# Substitutions in a minibinder against an antibiotic biosynthesis monooxygenase

The target is an antibiotic biosynthesis monooxygenase from Actinomycetes, possibly a single domain of the protein.

Target sequence: MYEEVTMTGDAAAPGSAHALINRLTTKPGQRGRVVEILIESGRRFDDNPACLLYLVTEAADDPDVIWVTDLWTSRQEHQTALADPALRPYIEQAMPLLVGMPEQIPVRPVGGKTPLAGM

The starting design is a helical minibinder of 91 residues: SRRRAIRRLLRRMAAEYEAGRYELETLEAFVREYAAILGISADRLLDIVRRKYASEPDKEFVHFLLYMFIQNSEGFTEEEAVDFLARLLGV

Structure prediction before any mutation:
Amino acid sequence: MYEEVTMTGDAAAPGSAHALINRLTTKPGQRGRVVEILIESGRRFDDNPACLLYLVTEAADDPDVIWVTDLWTSRQEHQTALADPALRPYIEQAMPLLVGMPEQIPVRPVGGKTPLAGM
Amino acid sequence: SRRRAIRRLLRRMAAEYEAGRYELETLEAFVREYAAILGISADRLLDIVRRKYASEPDKEFVHFLLYMFIQNSEGFTEEEAVDFLARLLGV
Repeated sequence: MYEEVTMTGDAAAPGSAHALINRLTTKPGQRGRVVEILIESGRRFDDNPACLLYLVTEAADDPDVIWVTDLWTSRQEHQTALADPALRPYIEQAMPLLVGMPEQIPVRPVGGKTPLAGM
Repeated sequence: SRRRAIRRLLRRMAAEYEAGRYELETLEAFVREYAAILGISADRLLDIVRRKYASEPDKEFVHFLLYMFIQNSEGFTEEEAVDFLARLLGV
């Protein structure tokens, strides 16, 4: 299939939507535990309409790498979620299991089959 | 650009974190550089970090939280930065 499609007319991303792609590297053998922490912490988003996507994925080719993809209705809503005191114990549990600091790749939502369509 | 300066600061913070350096003077230097990049006063941000540092026995955690703050506060006014840092650190 030749899927090279122009994004004009198909892109529906709001100008204020905020997306992040986070890369976490774990100590050997600890990826499963960090995944559990991330999923449990992420349950706080289940009833938050400002969180449009919170996807925890394991890198297929690196047993120590997790990619987390977030989509928020605005940067402010993401900041509010980040400042929630309930997050602190999950940060404390995950920190000793990580190598280095989480890397965040800033990205701009443009379009596609996404929760942003029809907003 | 401001975005590139913030990314350079974050890389240095990560390097200090990996080296196990969580001293107050190190964190204060990061706050001052952040404020200089944004063109805002560091004074209130320094006060917040100092208060958290004094009350939090886990200094590694303070460094980690400051990293998260800087990573997510590009382009803030002074008031926005002060408000967010106070909320994030719980001070």

The site spans a helical stretch of the target from R75 to M95, a loop containing L98, G100, M101 and P102, and the strand residues E103 and Q104. Every structure and binding outcome described here is computed, not measured.

Substitutions always refer to the binder. Each candidate is made from and compared with the current lead, which at first is the starting design.

## E18W/R87N

Binder E18, in helix 1, lies against target G100 and hydrogen-bonds to its backbone, while binder R87, in helix 5, only grazes target T80 and A83. The candidate is predicted to bind worse and is set aside. W18 rests on target V99 without the hydrogen bond, and N87 makes little contact. Tryptophan may be too bulky here, but the paired substitutions leave the cause open.

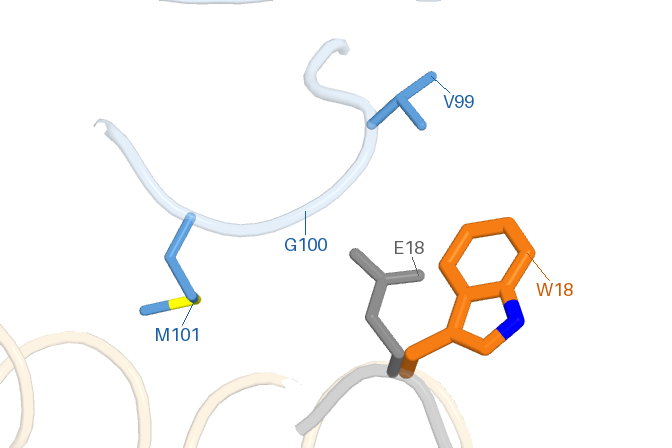
E18W beside target V99, G100 and M101, with the old side chain in gray, the new one in orange and target residues in blue. These views use one predicted model apiece and draw its polar contacts as dashes; the text goes by what most predictions agree on, which may be fewer bonds.

## E18M

Methionine replaces the same glutamate at target G100. Predicted binding is about the same, so the starting design stays. M18 touches target V99 and G100, which suggests that the hydrogen bond is dispensable or that nonpolar contact makes up for it.

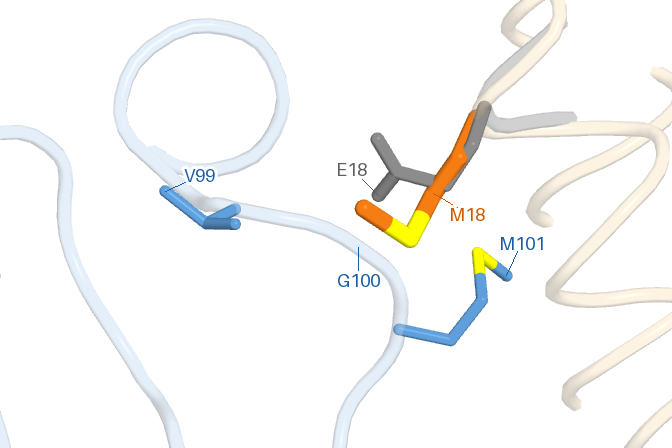
E18M with target V99, G100 and M101.

## F61L

Binder F61, in helix 4, sits against target R88, I91, E92 and M95. With leucine, the design is predicted to bind better and becomes the current lead. L61 keeps target E92 and M95, while binder L65 now reaches R88 and I91, and binder F84 reaches A83. The smaller side chain may let the helix settle so that neighbors share the packing.

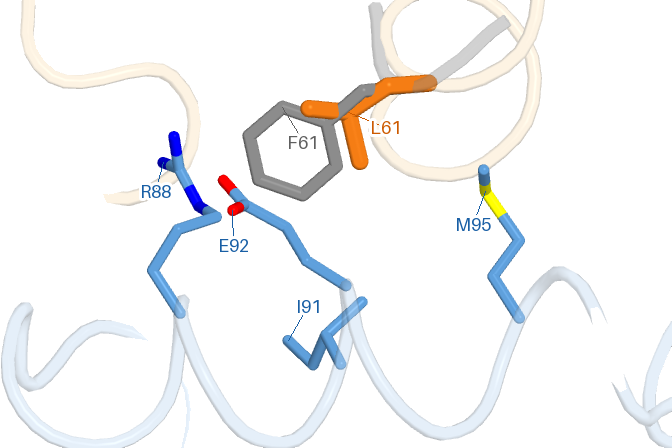
F61L with target R88, I91, E92 and M95.

## Y17L/L88W

Binder Y17, in helix 1, covers target G100 and M101, and binder L88, in helix 5, forms a backbone hydrogen bond with target R88. The pair is predicted to bind worse and is dropped. L17 retains only M101. W88 adds contact with target L82 and I91, but binder M68 loses L82 and binder F84 loses Q79. The large ring may crowd these neighbors, though Y17L could also contribute.

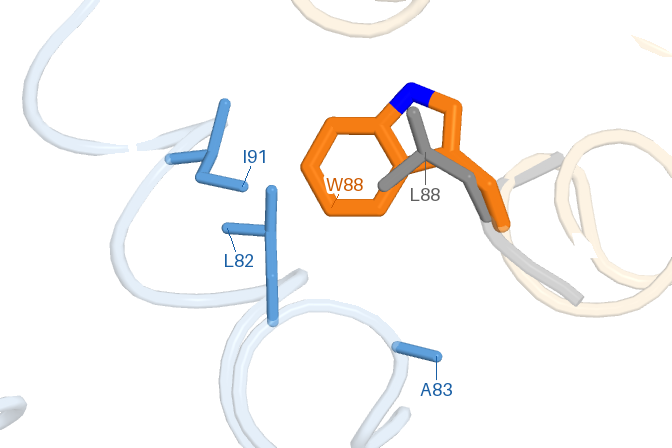
L88W with target L82, A83 and I91.

## L65E/G90S

Binder L65, in helix 4, rests on target R88 and I91, while binder G90, in a loop, hardly reaches R88. This candidate is also predicted to bind worse and is not kept. E65 forms a salt bridge with target R88 but gives up the nonpolar packing, and S90 remains marginal. An exposed ion pair may be a poor trade for covering I91, although the serine's effect is not separated.

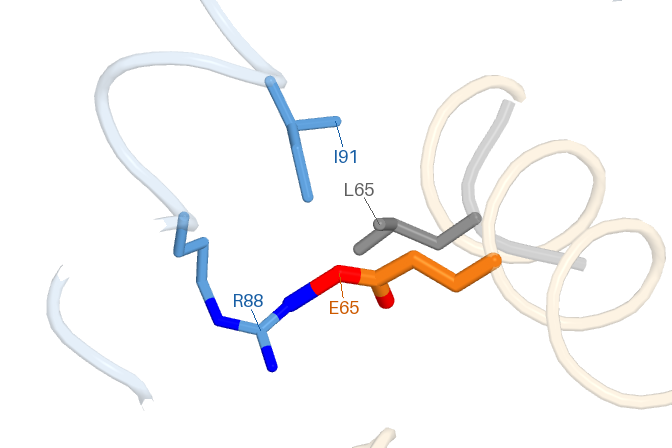
L65E with target R88 and I91.

## F76Y

Binder F76 lies in a loop against target R75 and Q79. Tyrosine leaves predicted binding essentially unchanged, and the current lead stands. Y76 keeps the packing and adds a hydrogen bond to Q79, which may gain little because it competes with water.

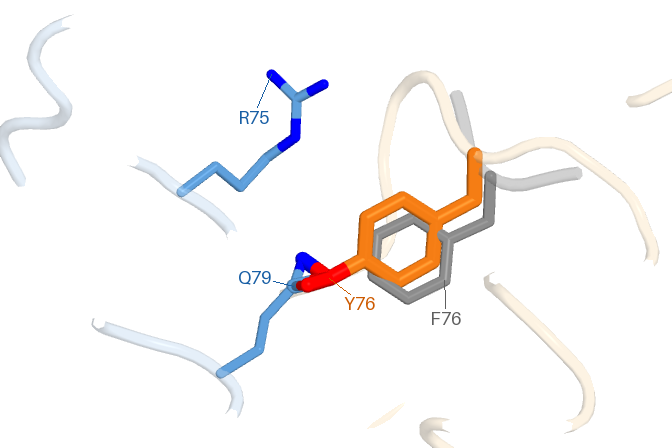
F76Y with target R75 and Q79.

## K52L/L89N

Binder K52, in helix 3, holds a positive charge near the likewise positive target R88, which binder L89, in helix 5, just brushes. The prediction shows no real change, and neither substitution is kept. L52 and N89 both have little contact with R88. The repulsion seems mild, unless the two effects cancel.

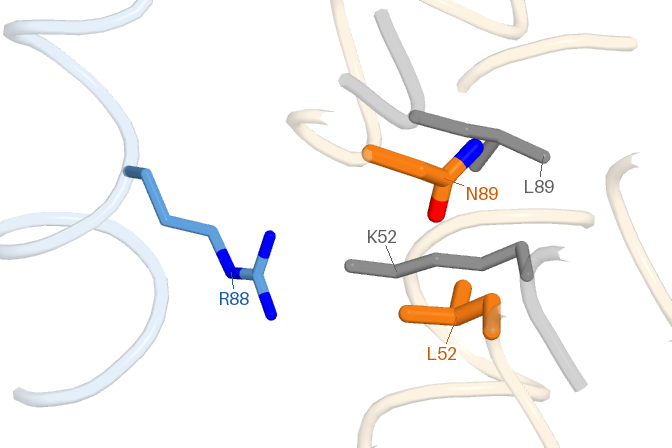
K52L/L89N with target R88.

## E18T

In the current lead, binder E18 touches target G100 without a hydrogen bond. The threonine candidate is predicted to bind about equally well and is passed over. T18 scarcely reaches G100, and binder L65 loses target I91, so neither contact appears decisive alone.

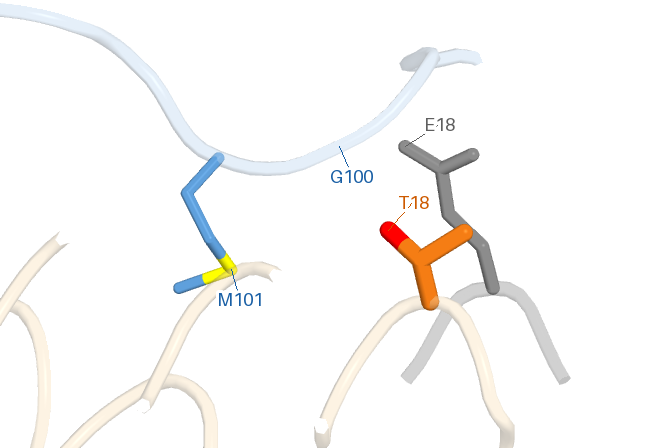
E18T with target G100 and M101.

## E18Q/E74D

Binder E18 rests on target G100, and binder E74, in a loop, skims target R75. Predicted binding holds level, so the current lead remains. Q18 makes little contact. D74 gains a backbone hydrogen bond with target R75, while binder N72 loses one with target Q79, possibly an even exchange.

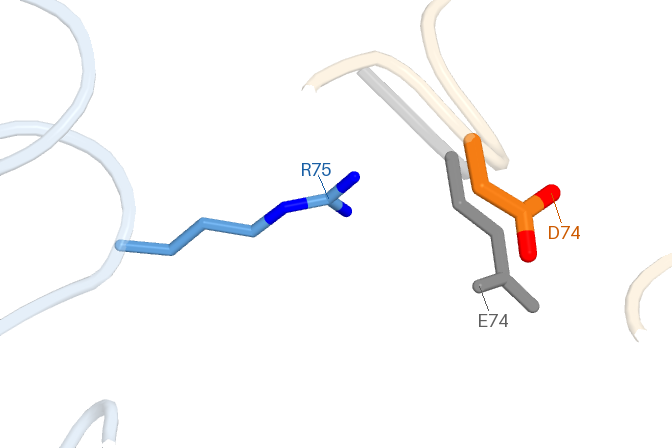
E74D with target R75.

## E18Q

Here glutamine alone replaces binder E18 at target G100. No appreciable difference is predicted, and it is not adopted. Q18 hydrogen-bonds to the G100 backbone, a bond that seems to add little at the rim of the interface.

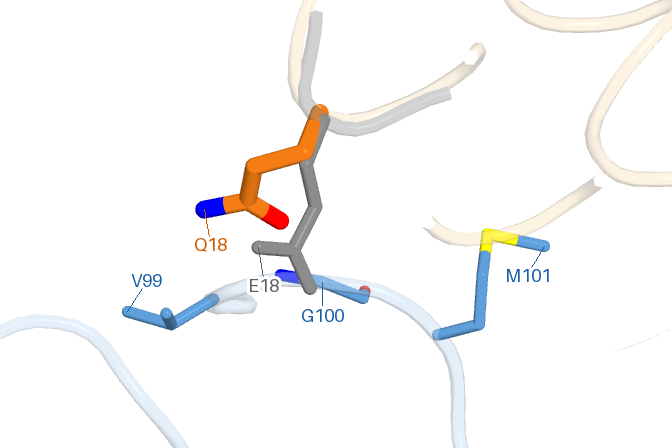
E18Q with target V99, G100 and M101.

## F64I/Y67W

Both positions lie in helix 4. Binder F64 nestles among target I91, M95, L98, M101 and P102, and binder Y67 touches M101 and hydrogen-bonds to the P102 backbone. The candidate is predicted to bind far worse and is discarded.

I64 reaches only M95. W67 lies against M101 and P102 without the hydrogen bond, and binder Q71 loses its own bond to P102. Binder L61 and L65 also lose packing. Isoleucine probably cannot fill the hydrophobic hollow that the ring occupies, though W67 may share the responsibility.

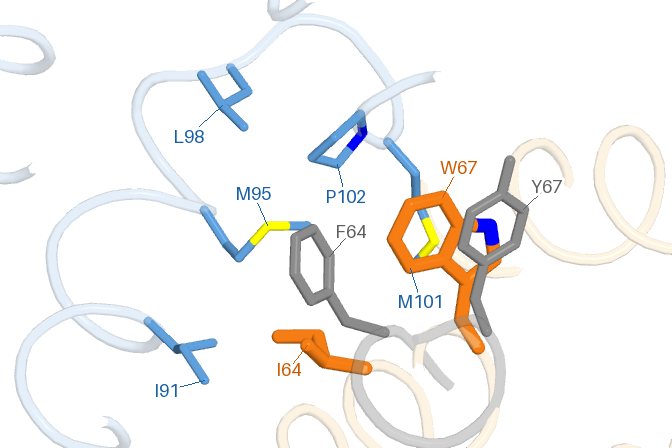
F64I/Y67W with target I91, M95, L98, M101 and P102.

## L61M

Binder L61 contacts target E92 and M95. With methionine the design is predicted to bind worse, so leucine stays. M61 keeps those partners and adds target I91, so the contacts do not explain the result. Compact leucine may simply fit better than either flexible methionine or bulky phenylalanine.

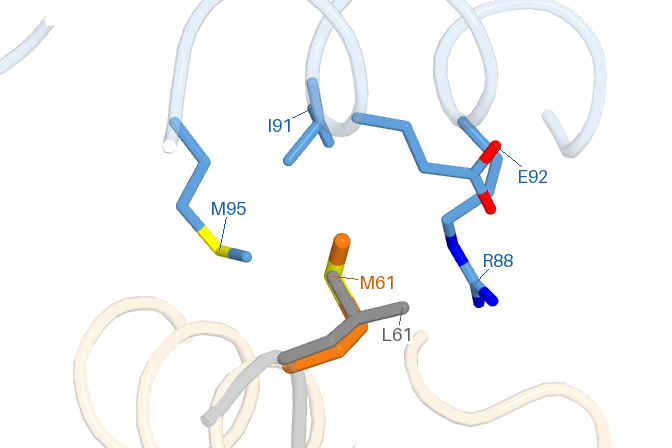
L61M with target R88, I91, E92 and M95.

## Y17V/F84S

Binder Y17 spans target G100 and M101, and binder F84, in helix 5, lies on target Q79 and A83. Together the substitutions are predicted to bind worse, and the current lead is retained. V17 keeps only M101 and S84 only Q79. Binder N72 gains target H78 but loses its backbone bond with Q79. Shrinking both aromatic residues probably buries less surface, and either could be responsible.

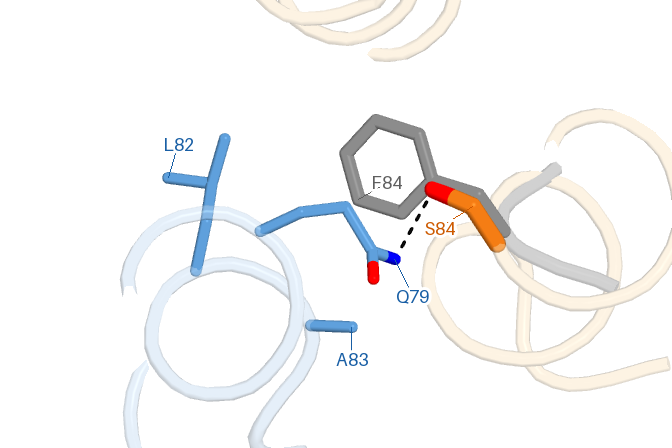
F84S with target Q79, L82 and A83.

## Y67G/Q71M

Binder Y67 and Q71, in helix 4, each hydrogen-bond to the backbone of target P102, and they touch target M101 and Q104, respectively. The candidate is predicted to bind much as before and is not carried forward.

M71 still contacts Q104, but both hydrogen bonds vanish, and G67 and binder A14 and F64 have little or no contact with M101. The contacts do not explain this tolerance. It does hint that the large predicted loss with F64I/Y67W comes from the missing phenylalanine or the added tryptophan more than from broken hydrogen bonds.

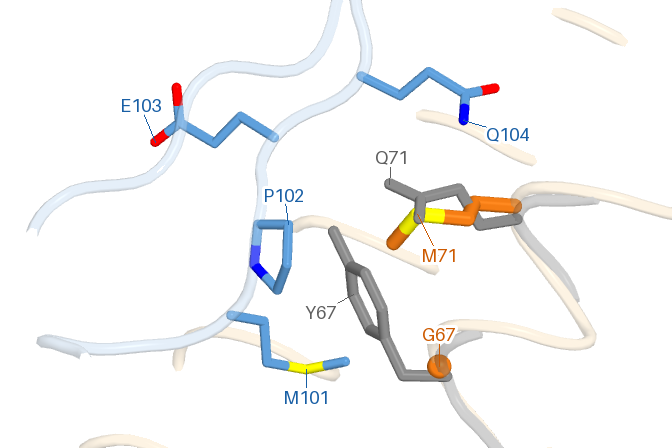
Y67G/Q71M with target M101, P102, E103 and Q104.

## E18S/R87E

Binder E18 touches target G100, and binder R87 only grazes target A83. Predicted binding stays about level, and the pair is left behind. S18 withdraws from G100 while E87 settles against A83. Position 87 apparently tolerates either charge in this setting.

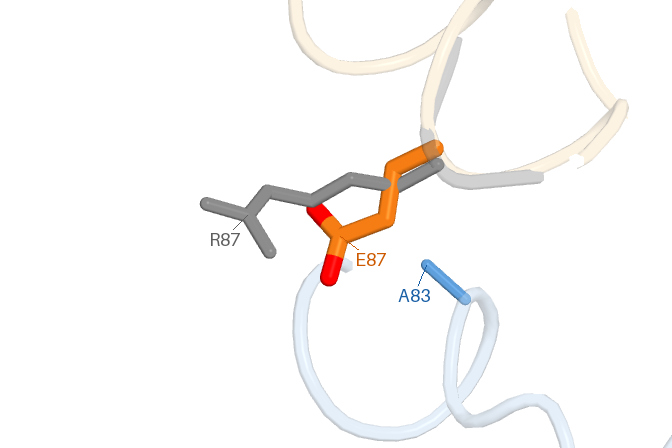
R87E with target A83.

## E18S

Serine alone now replaces binder E18 beside target G100. The candidate is predicted to match the current lead, which stays. S18 has almost no contact, again suggesting that this position contributes little.

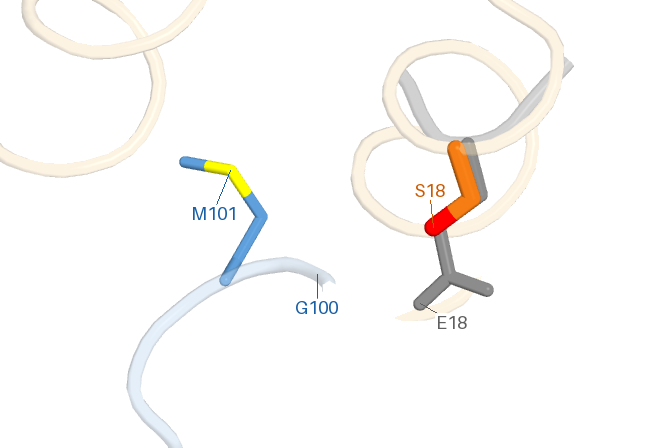
E18S with target G100 and M101.

## Y17K

Binder Y17 lies across target G100 and M101. Lysine makes little difference to predicted binding and is not kept. K17 preserves both contacts, and binder Y67 gains packing on target P102. Lysine's long hydrocarbon stem may stand in for the ring, with a reach that leucine and valine lack.

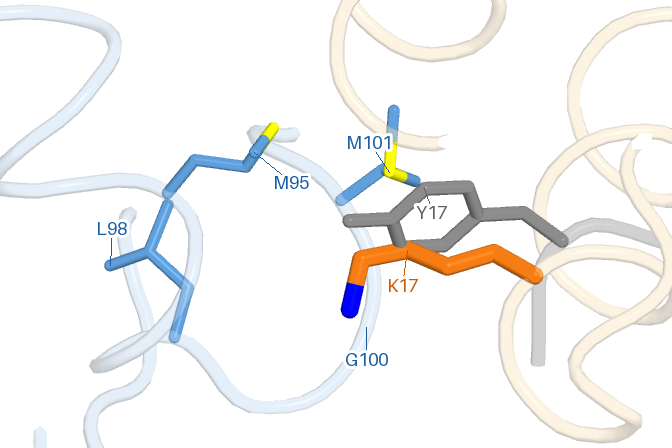
Y17K with target M95, L98, G100 and M101.

## L38Q/F76D

Binder L38, in helix 2, has no stable contact with the target, while binder F76 leans on target R75 and Q79. This candidate is predicted to bind better and becomes the current lead, with both substitutions.

D76 forms a salt bridge with target R75 and a hydrogen bond with Q79. Binder R3, N72 and R87 gain contacts with target P106, H78 and T80, respectively, while binder L65 loses I91. Because tyrosine also bonds to Q79 with no predicted gain, the charge pairing is the likelier explanation. Q38 stays clear of the target, but an indirect effect cannot be excluded.

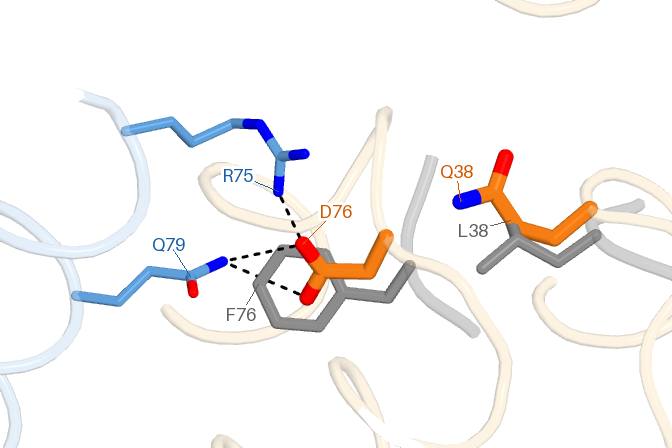
L38Q/F76D, with target R75 and Q79 drawn.

## E60A/F84Y

Binder E60, in helix 4, rests on target M95, and binder F84 now lies against target Q79 and L82. The pair is predicted to bind far worse, and the current lead holds.

A60 loses touch with the target. Y84 hydrogen-bonds to the Q79 backbone but leaves L82, and binder Q71 and R87 lose their hydrogen bonds to target P102 and T80. Uncovering M95, shifting the ring to accommodate its hydroxyl, or both may account for the drop.

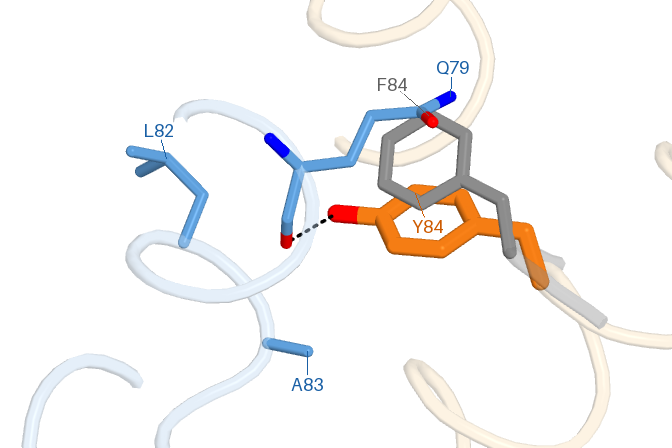
F84Y with target Q79, L82 and A83.

## The resulting design

The best design overall carries L38Q/F61L/F76D. It is predicted to bind far better than the starting design, with a confidently modelled interface.

Final sequence: SRRRAIRRLLRRMAAEYEAGRYELETLEAFVREYAAIQGISADRLLDIVRRKYASEPDKELVHFLLYMFIQNSEGDTEEEAVDFLARLLGV

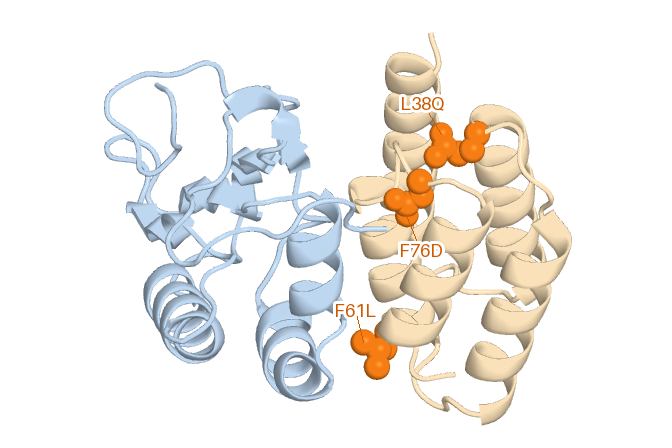
The whole final complex, with the target in pale blue, the binder in pale orange and side chains that differ from the start as orange spheres.

## What the predictions favor

The predictions favor a nonpolar core on binder helix 4. F64 fills the hollow formed by target I91, M95, L98, M101 and P102, with binder M68 covering target L82 and I91. Leucine suits position 61, against target R88, E92 and M95, better than phenylalanine or methionine. Binder L65 and E60 flank this core, and F84 packs against target Q79 and L82.

At the polar end, the favored design offers negative charge to target R75 through binder D76 and E80, while binder D76 and N72 hydrogen-bond to target Q79 and Q104, respectively. The rim is more permissive: position 18 accepts methionine or small to medium polar residues, and position 17 accepts tyrosine or lysine.

The changes to avoid are shrinking the aromatic residues at 17, 64 or 84, placing tryptophan at 18, 67 or 88, charging position 65, and combining E60A with F84Y. All come from paired substitutions, so the individual causes remain inferred. An added hydrogen bond alone brings no predicted gain in the candidates that test it.